Substitutions at the interface between an antibody Fv and CinA

An asparagine near the end of the last helix of the target, the CinA protein, marked the binding site, offering a polar side chain beside a hydrophobic patch flanked by charges. All structures and binding effects described here came from computation rather than measurement.

Target sequence: MISKKKITISVAESCTGGLLGAAITSVPGSSEYFFGGVVTYSNDSKENILKVQKSSMMMNGAVSKETAESMASGVRELFGTDIAISITGIAGPGGGTDVKPVGLVWMGVSTKDGNFAKKFNFKGNRDKIRSSAVDSALRLLIETINDLG

Starting Fv: VH: DVQLQESGPSLVKPSQTLSLTCSVTGDDQSPGSKSWIRKFPGNRLEYMGYVKHNGKSYYNPSLKSRISITRDTSKNQYYLDLNSVTTEDTATYYCANYFFEYWGQGTLVTVSA VL: DIVLTQSPATLSVTPGNSVSLSCRASQSTILIIHWYQQKSHESPRLLIKFTALRDSGIPSRFSGSGSGTDFTLSINSVETEDFGMYFCQQIFGRPWTFGGGTKLEIK

Numbering is sequential along each chain. Binder residues are marked heavy or light, and unmarked residues belong to the target. Initially, light I91, light R94 and light W96 of CDR-L3 hydrogen-bonded to that asparagine, N146. Light I32, light F50 and heavy F99 covered I142, while light K49, heavy E101 and heavy K52 formed salt bridges with D135, R139 and E143, respectively. Each round modified the baseline, meaning the best design so far.

1. Light F92W + light R94K was predicted to reduce affinity. In CDR-L3, the phenylalanine had rested against I145 and the arginine had hydrogen-bonded to the N146 backbone. Neither replacement could be placed reliably, so the structural cause remained unclear. The starting design stayed the baseline.

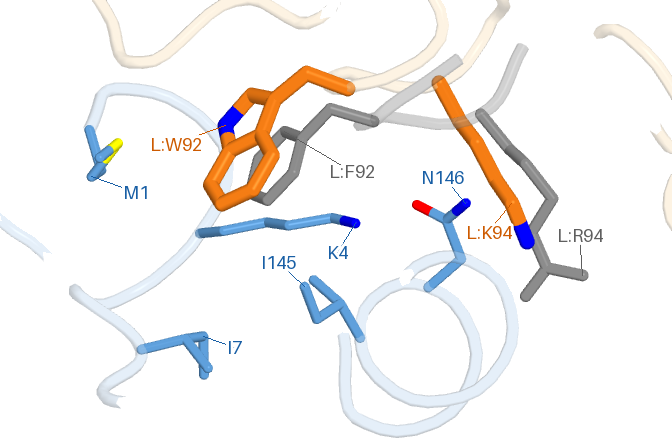
Light F92W + light R94K near I145 and N146, with old side chains gray, new ones orange and target residues blue. Throughout, dashed lines are the polar contacts of just the one model drawn; the discussion ignores those that don't recur across predictions.

2. With light F92K + light W96Y, the Fv was expected to bind much less strongly, and the pair was dropped. The original aromatic residues had supplied packing on I145 and a hydrogen bond to N146. Disturbing these may have been costly, but the modelled positions of the new side chains were uncertain.

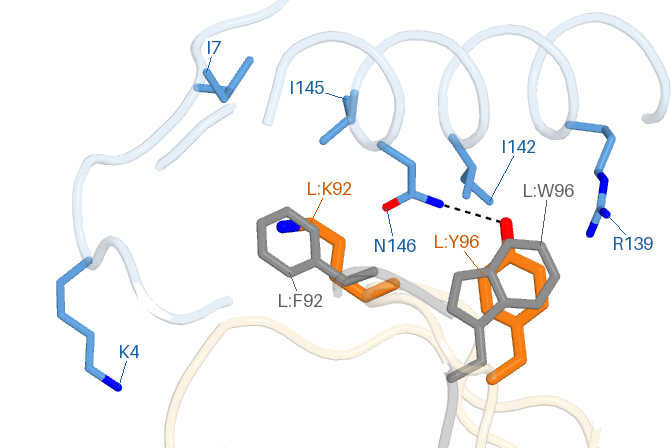
Light F92K + light W96Y beside target I142, I145 and N146.

3. Against the baseline, light I30M + light I91T conferred greatly improved predicted binding. In CDR-L1, the longer, flexible methionine kept the Y33 contact and also reached I7. The smaller threonine gave up packing on I142 but retained the backbone hydrogen bond to N146. Nearby, light L31 met V27 and light F92 met K4. Broader packing plausibly explained the gain, though neither substitution was isolated. Both were carried forward.

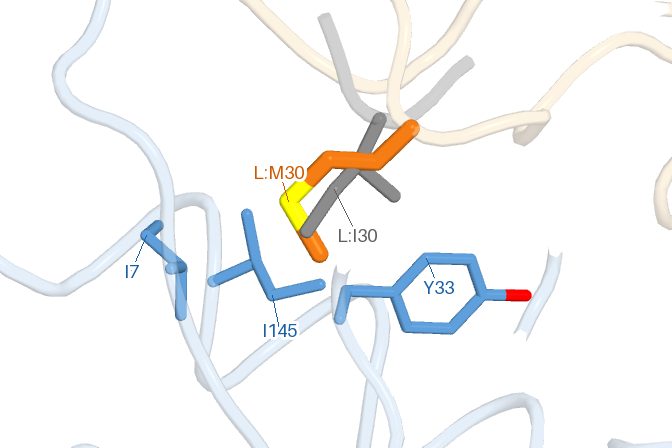
Light I30M with target I7, Y33 and I145.

4. For light F50Y + light T91I, predicted binding moved sharply downward, leaving the baseline unchanged. The CDR-L2 tyrosine covered L138 and I142 as phenylalanine had. Isoleucine regained its I142 contact, while light F92 lost K4. A hydroxyl beside hydrophobic residues or extra bulk at light 91 may have been unfavorable, but the contacts did not settle which.

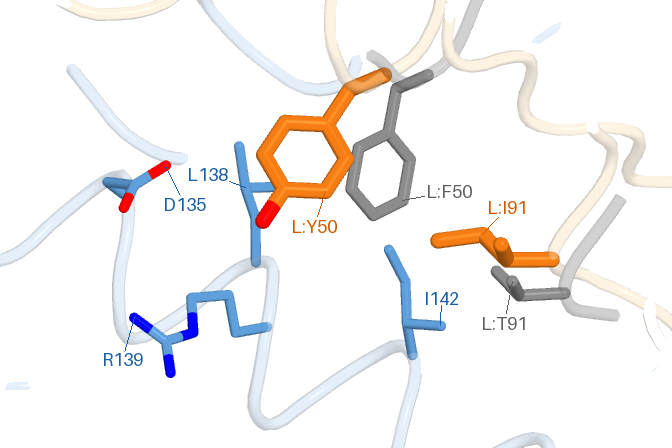
Light F50Y + light T91I near target L138, R139 and I142.

5. Incorporating light K49H + light A52M was predicted to leave affinity about the same, and neither was kept. The framework histidine replaced the D135 salt bridge with a hydrogen bond and packing. Methionine lay against S26, whereas alanine had only grazed V27. Light L53 gained L138 and light D55 paired with R139, but light F50 lost I142, suggesting that gains and losses cancelled.

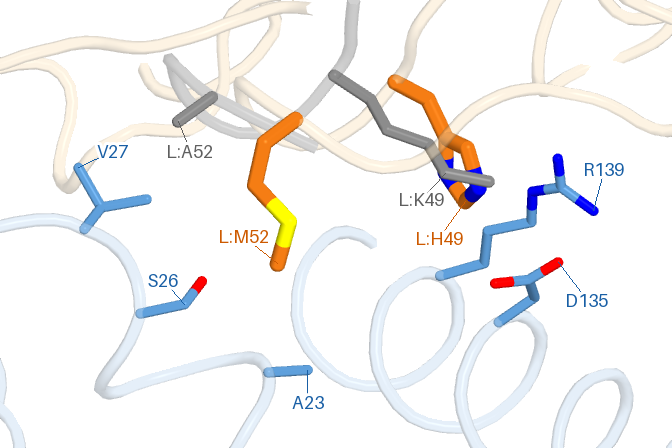
Light K49H + light A52M with target S26, V27, D135 and R139.

6. Edited by heavy P31E + light F92R, the Fv was expected to bind about as strongly, so the baseline stood. Heavy 31, in CDR-H1, made no lasting target contact in either form. The arginine preserved packing on I145 but not K4. New contacts elsewhere, including a salt bridge from light R94 to D147, brought no evident net benefit.

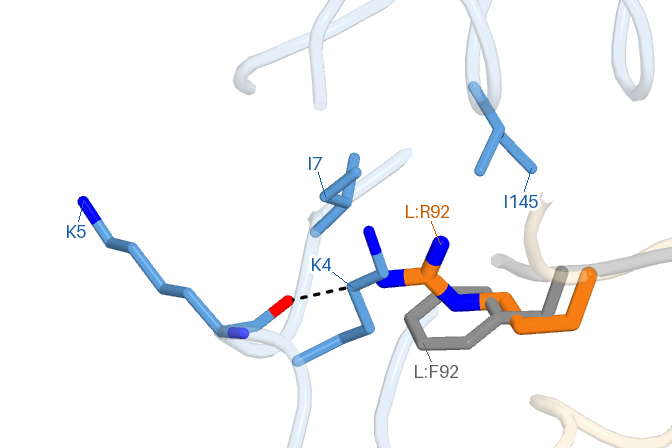
Light F92R among target K4, K5, I7 and I145.

7. Heavy Y98D + light K49R conferred greatly diminished predicted binding and was discarded. In CDR-H3, aspartate exchanged the tyrosine's packing on E143 for a salt bridge with R139, while light R49 maintained the bridge to D135. Further contacts appeared elsewhere, so contacts alone did not explain the decline. Losing the ring or stripping water from a new charge may have contributed.

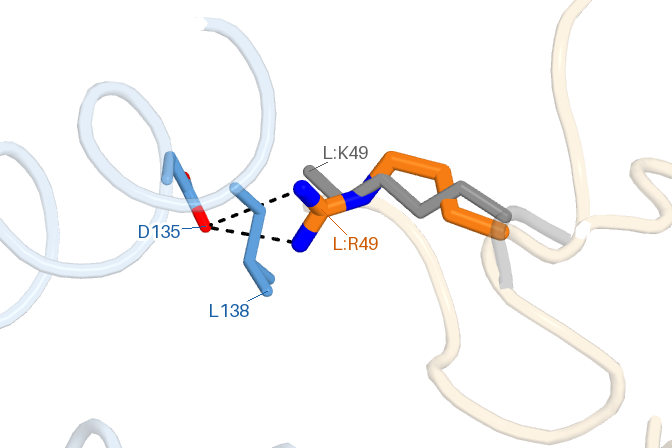
Light K49R beside target D135 and L138.

8. With heavy H53T + light M30V, the direction of computed binding was downward, and the baseline was retained. The CDR-H2 histidine had only brushed E143, and threonine found no stable partner. Valine held Y33 but lost I7, making its shorter reach a plausible, though unisolated, cause.

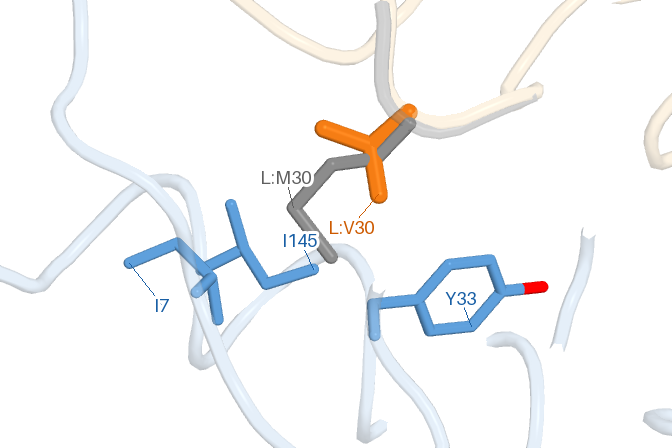
Light M30V with target I7, Y33 and I145.

9. Incorporating light T51V + light R94I was predicted to reduce affinity greatly, and neither was kept. In CDR-L2, valine sat against V27 just as the similarly shaped threonine had. Isoleucine, however, lost the arginine's hydrogen bond to the N146 backbone and scarcely reached that residue, which seemed the likelier source of the decline.

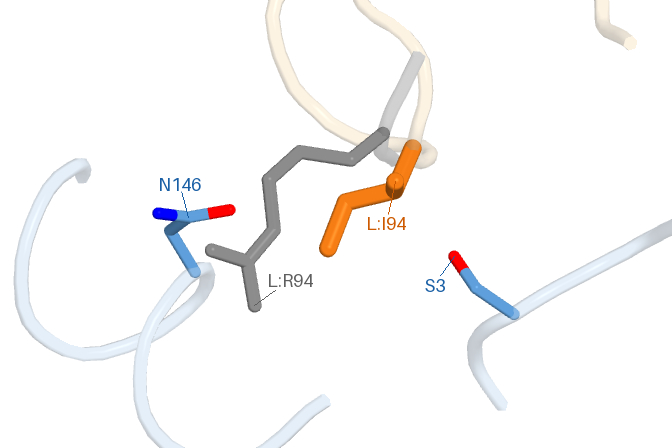
Light R94I near target S3 and N146.

10. Carrying light A52N + light F92R, the Fv was expected to bind more strongly, and it became the baseline. Asparagine replaced a marginal V27 contact with a hydrogen bond to S26. Arginine kept I145 and traded packing on K4 for a hydrogen bond to the K5 backbone. Light I2 and light Q27 engaged K4, and light M30 shifted from I7 to I145. Because light F92R had been part of a neutral pair in round 6, the gain probably depended on the asparagine, alone or together with the arginine.

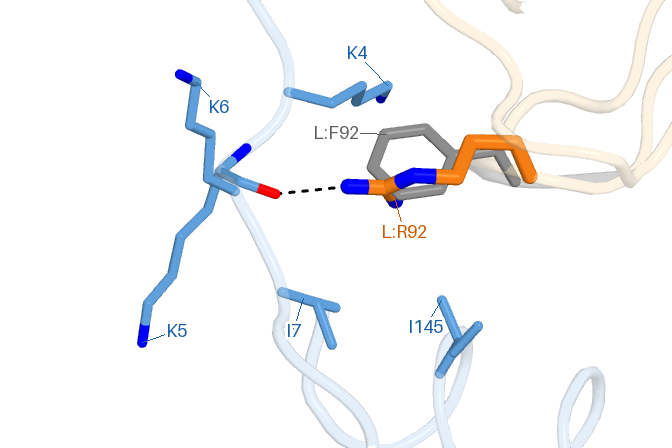
Light F92R with target K4, K5, K6, I7 and I145.

11. Relative to that baseline, heavy F99W + light I32M conferred improved predicted binding, and both were adopted. The larger CDR-H3 ring kept R139 and I142 and extended to E143. The CDR-L1 methionine reached L141 and I145 as well as I142. Heavy Y98 gained a hydrogen bond to E143, light R92 gained one to N146 and light T91 met I142, although heavy K52 lost D147 and contacts with K4 fell away. Fuller coverage of the helix apparently outweighed those losses.

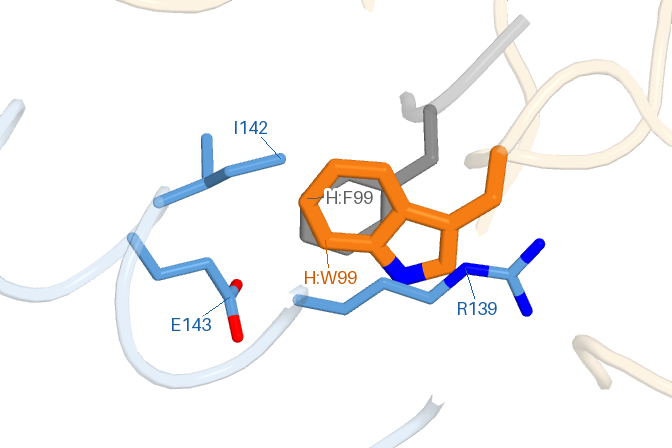
Heavy F99W beside target R139, I142 and E143.

12. For heavy Y98K + heavy W99Y, predicted binding showed no clear movement, and the baseline held. Lysine turned the hydrogen bond with E143 into a salt bridge. The new tyrosine lost packing on E143 but hydrogen-bonded to the R139 backbone, while light R92 lost its bond to N146. These exchanges appeared to balance.

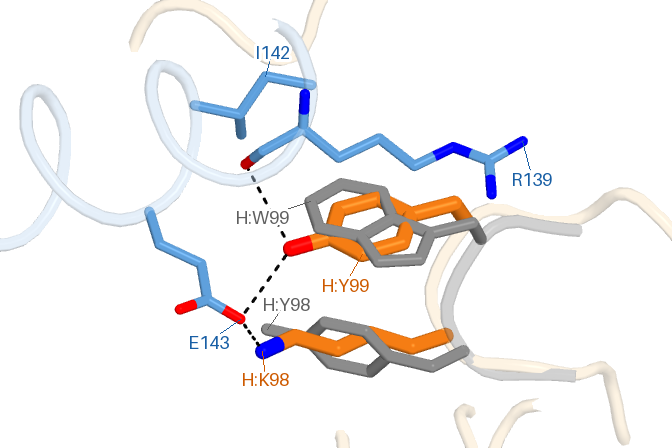
Heavy Y98K + heavy W99Y with target R139, I142 and E143.

13. Incorporating heavy N54T + heavy E101D was not predicted to alter affinity appreciably, and the pair was set aside. Heavy 54, in CDR-H2, had no consistent target contact before or after. The shorter aspartate in CDR-H3 lost the salt bridge to R139, suggesting that this bridge contributed little.

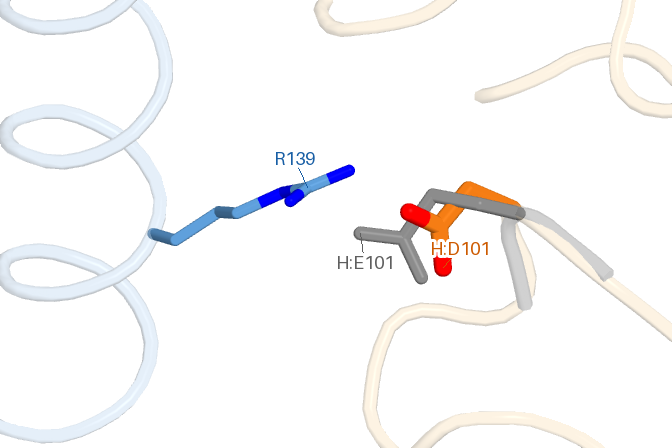
Heavy E101D beside target R139.

14. With light T51F + light R94N, the Fv was expected to bind far less strongly, and neither was adopted. Threonine had rested on V27, and arginine had engaged both N146 and D147. Crowding by the ring or loss of the positive charge could have been responsible, but neither new residue was modelled with confidence.

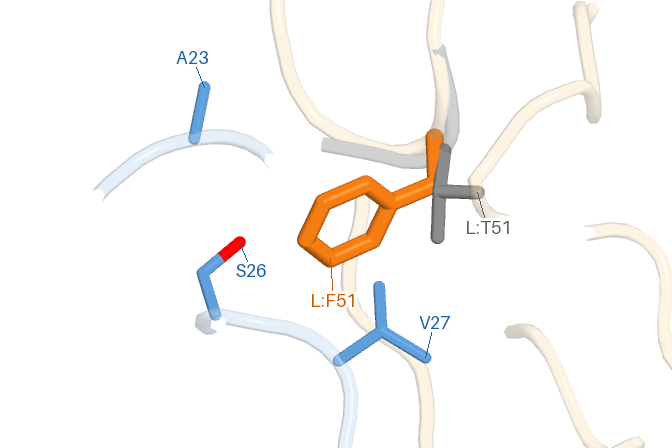
Light T51F near target A23, S26 and V27.

15. Light T91N + light R94P conferred greatly diminished predicted binding, so the baseline remained. Asparagine preserved the threonine's contacts with I142 and N146. Proline still touched N146 but, lacking both an amide hydrogen and a charge, lost the backbone hydrogen bond and the D147 salt bridge. Hydrogen bonds from light R92 to N146 and heavy Y98 to E143 also disappeared, suggesting a wider disturbance.

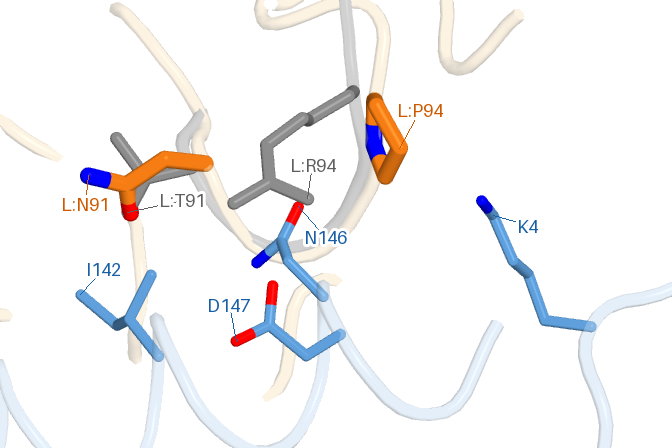
Light T91N + light R94P with target K4, I142, N146 and D147.

The best design emerged from round 11 and combined heavy F99W + light I30M + light I32M + light A52N + light I91T + light F92R. It was predicted to bind far better than the starting Fv, with a confidently modelled interface.

Final Fv: VH: DVQLQESGPSLVKPSQTLSLTCSVTGDDQSPGSKSWIRKFPGNRLEYMGYVKHNGKSYYNPSLKSRISITRDTSKNQYYLDLNSVTTEDTATYYCANYWFEYWGQGTLVTVSA VL: DIVLTQSPATLSVTPGNSVSLSCRASQSTMLMIHWYQQKSHESPRLLIKFTNLRDSGIPSRFSGSGSGTDFTLSINSVETEDFGMYFCQQTRGRPWTFGGGTKLEIK

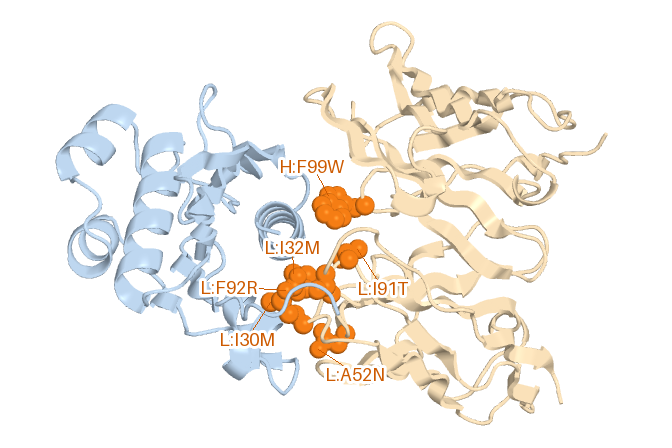
The whole final complex, with the target pale blue, the binder pale orange and side chains that differ from the start as orange spheres.

Overall, the predictions favored broad hydrophobic coverage of the target helix from L138 to I145, using aromatic rings at heavy 99 and light 50 and flexible methionines at light 30 and light 32, the former also reaching Y33. Around N146, they favored hydrogen bonding from light T91, light R92, light R94 and light W96. Beside S26 and V27, the preferred residues were compact and polar, namely light N52 and light T51. Complementary charges lined the edge, with light K49 facing D135, heavy K52 facing E143 and light R94 facing D147, although the bridges from light K49 and heavy E101 appeared dispensable.

The predictions most consistently disfavored replacing light R94: lysine, isoleucine, asparagine and proline all accompanied weaker computed binding, though always alongside another substitution. Pairs that shortened light 30, put a ring at light 51, placed tyrosine at light 50 or light 96, or introduced aspartate at heavy 98 also fared poorly. Additional salt bridges were no reliable route to higher predicted affinity.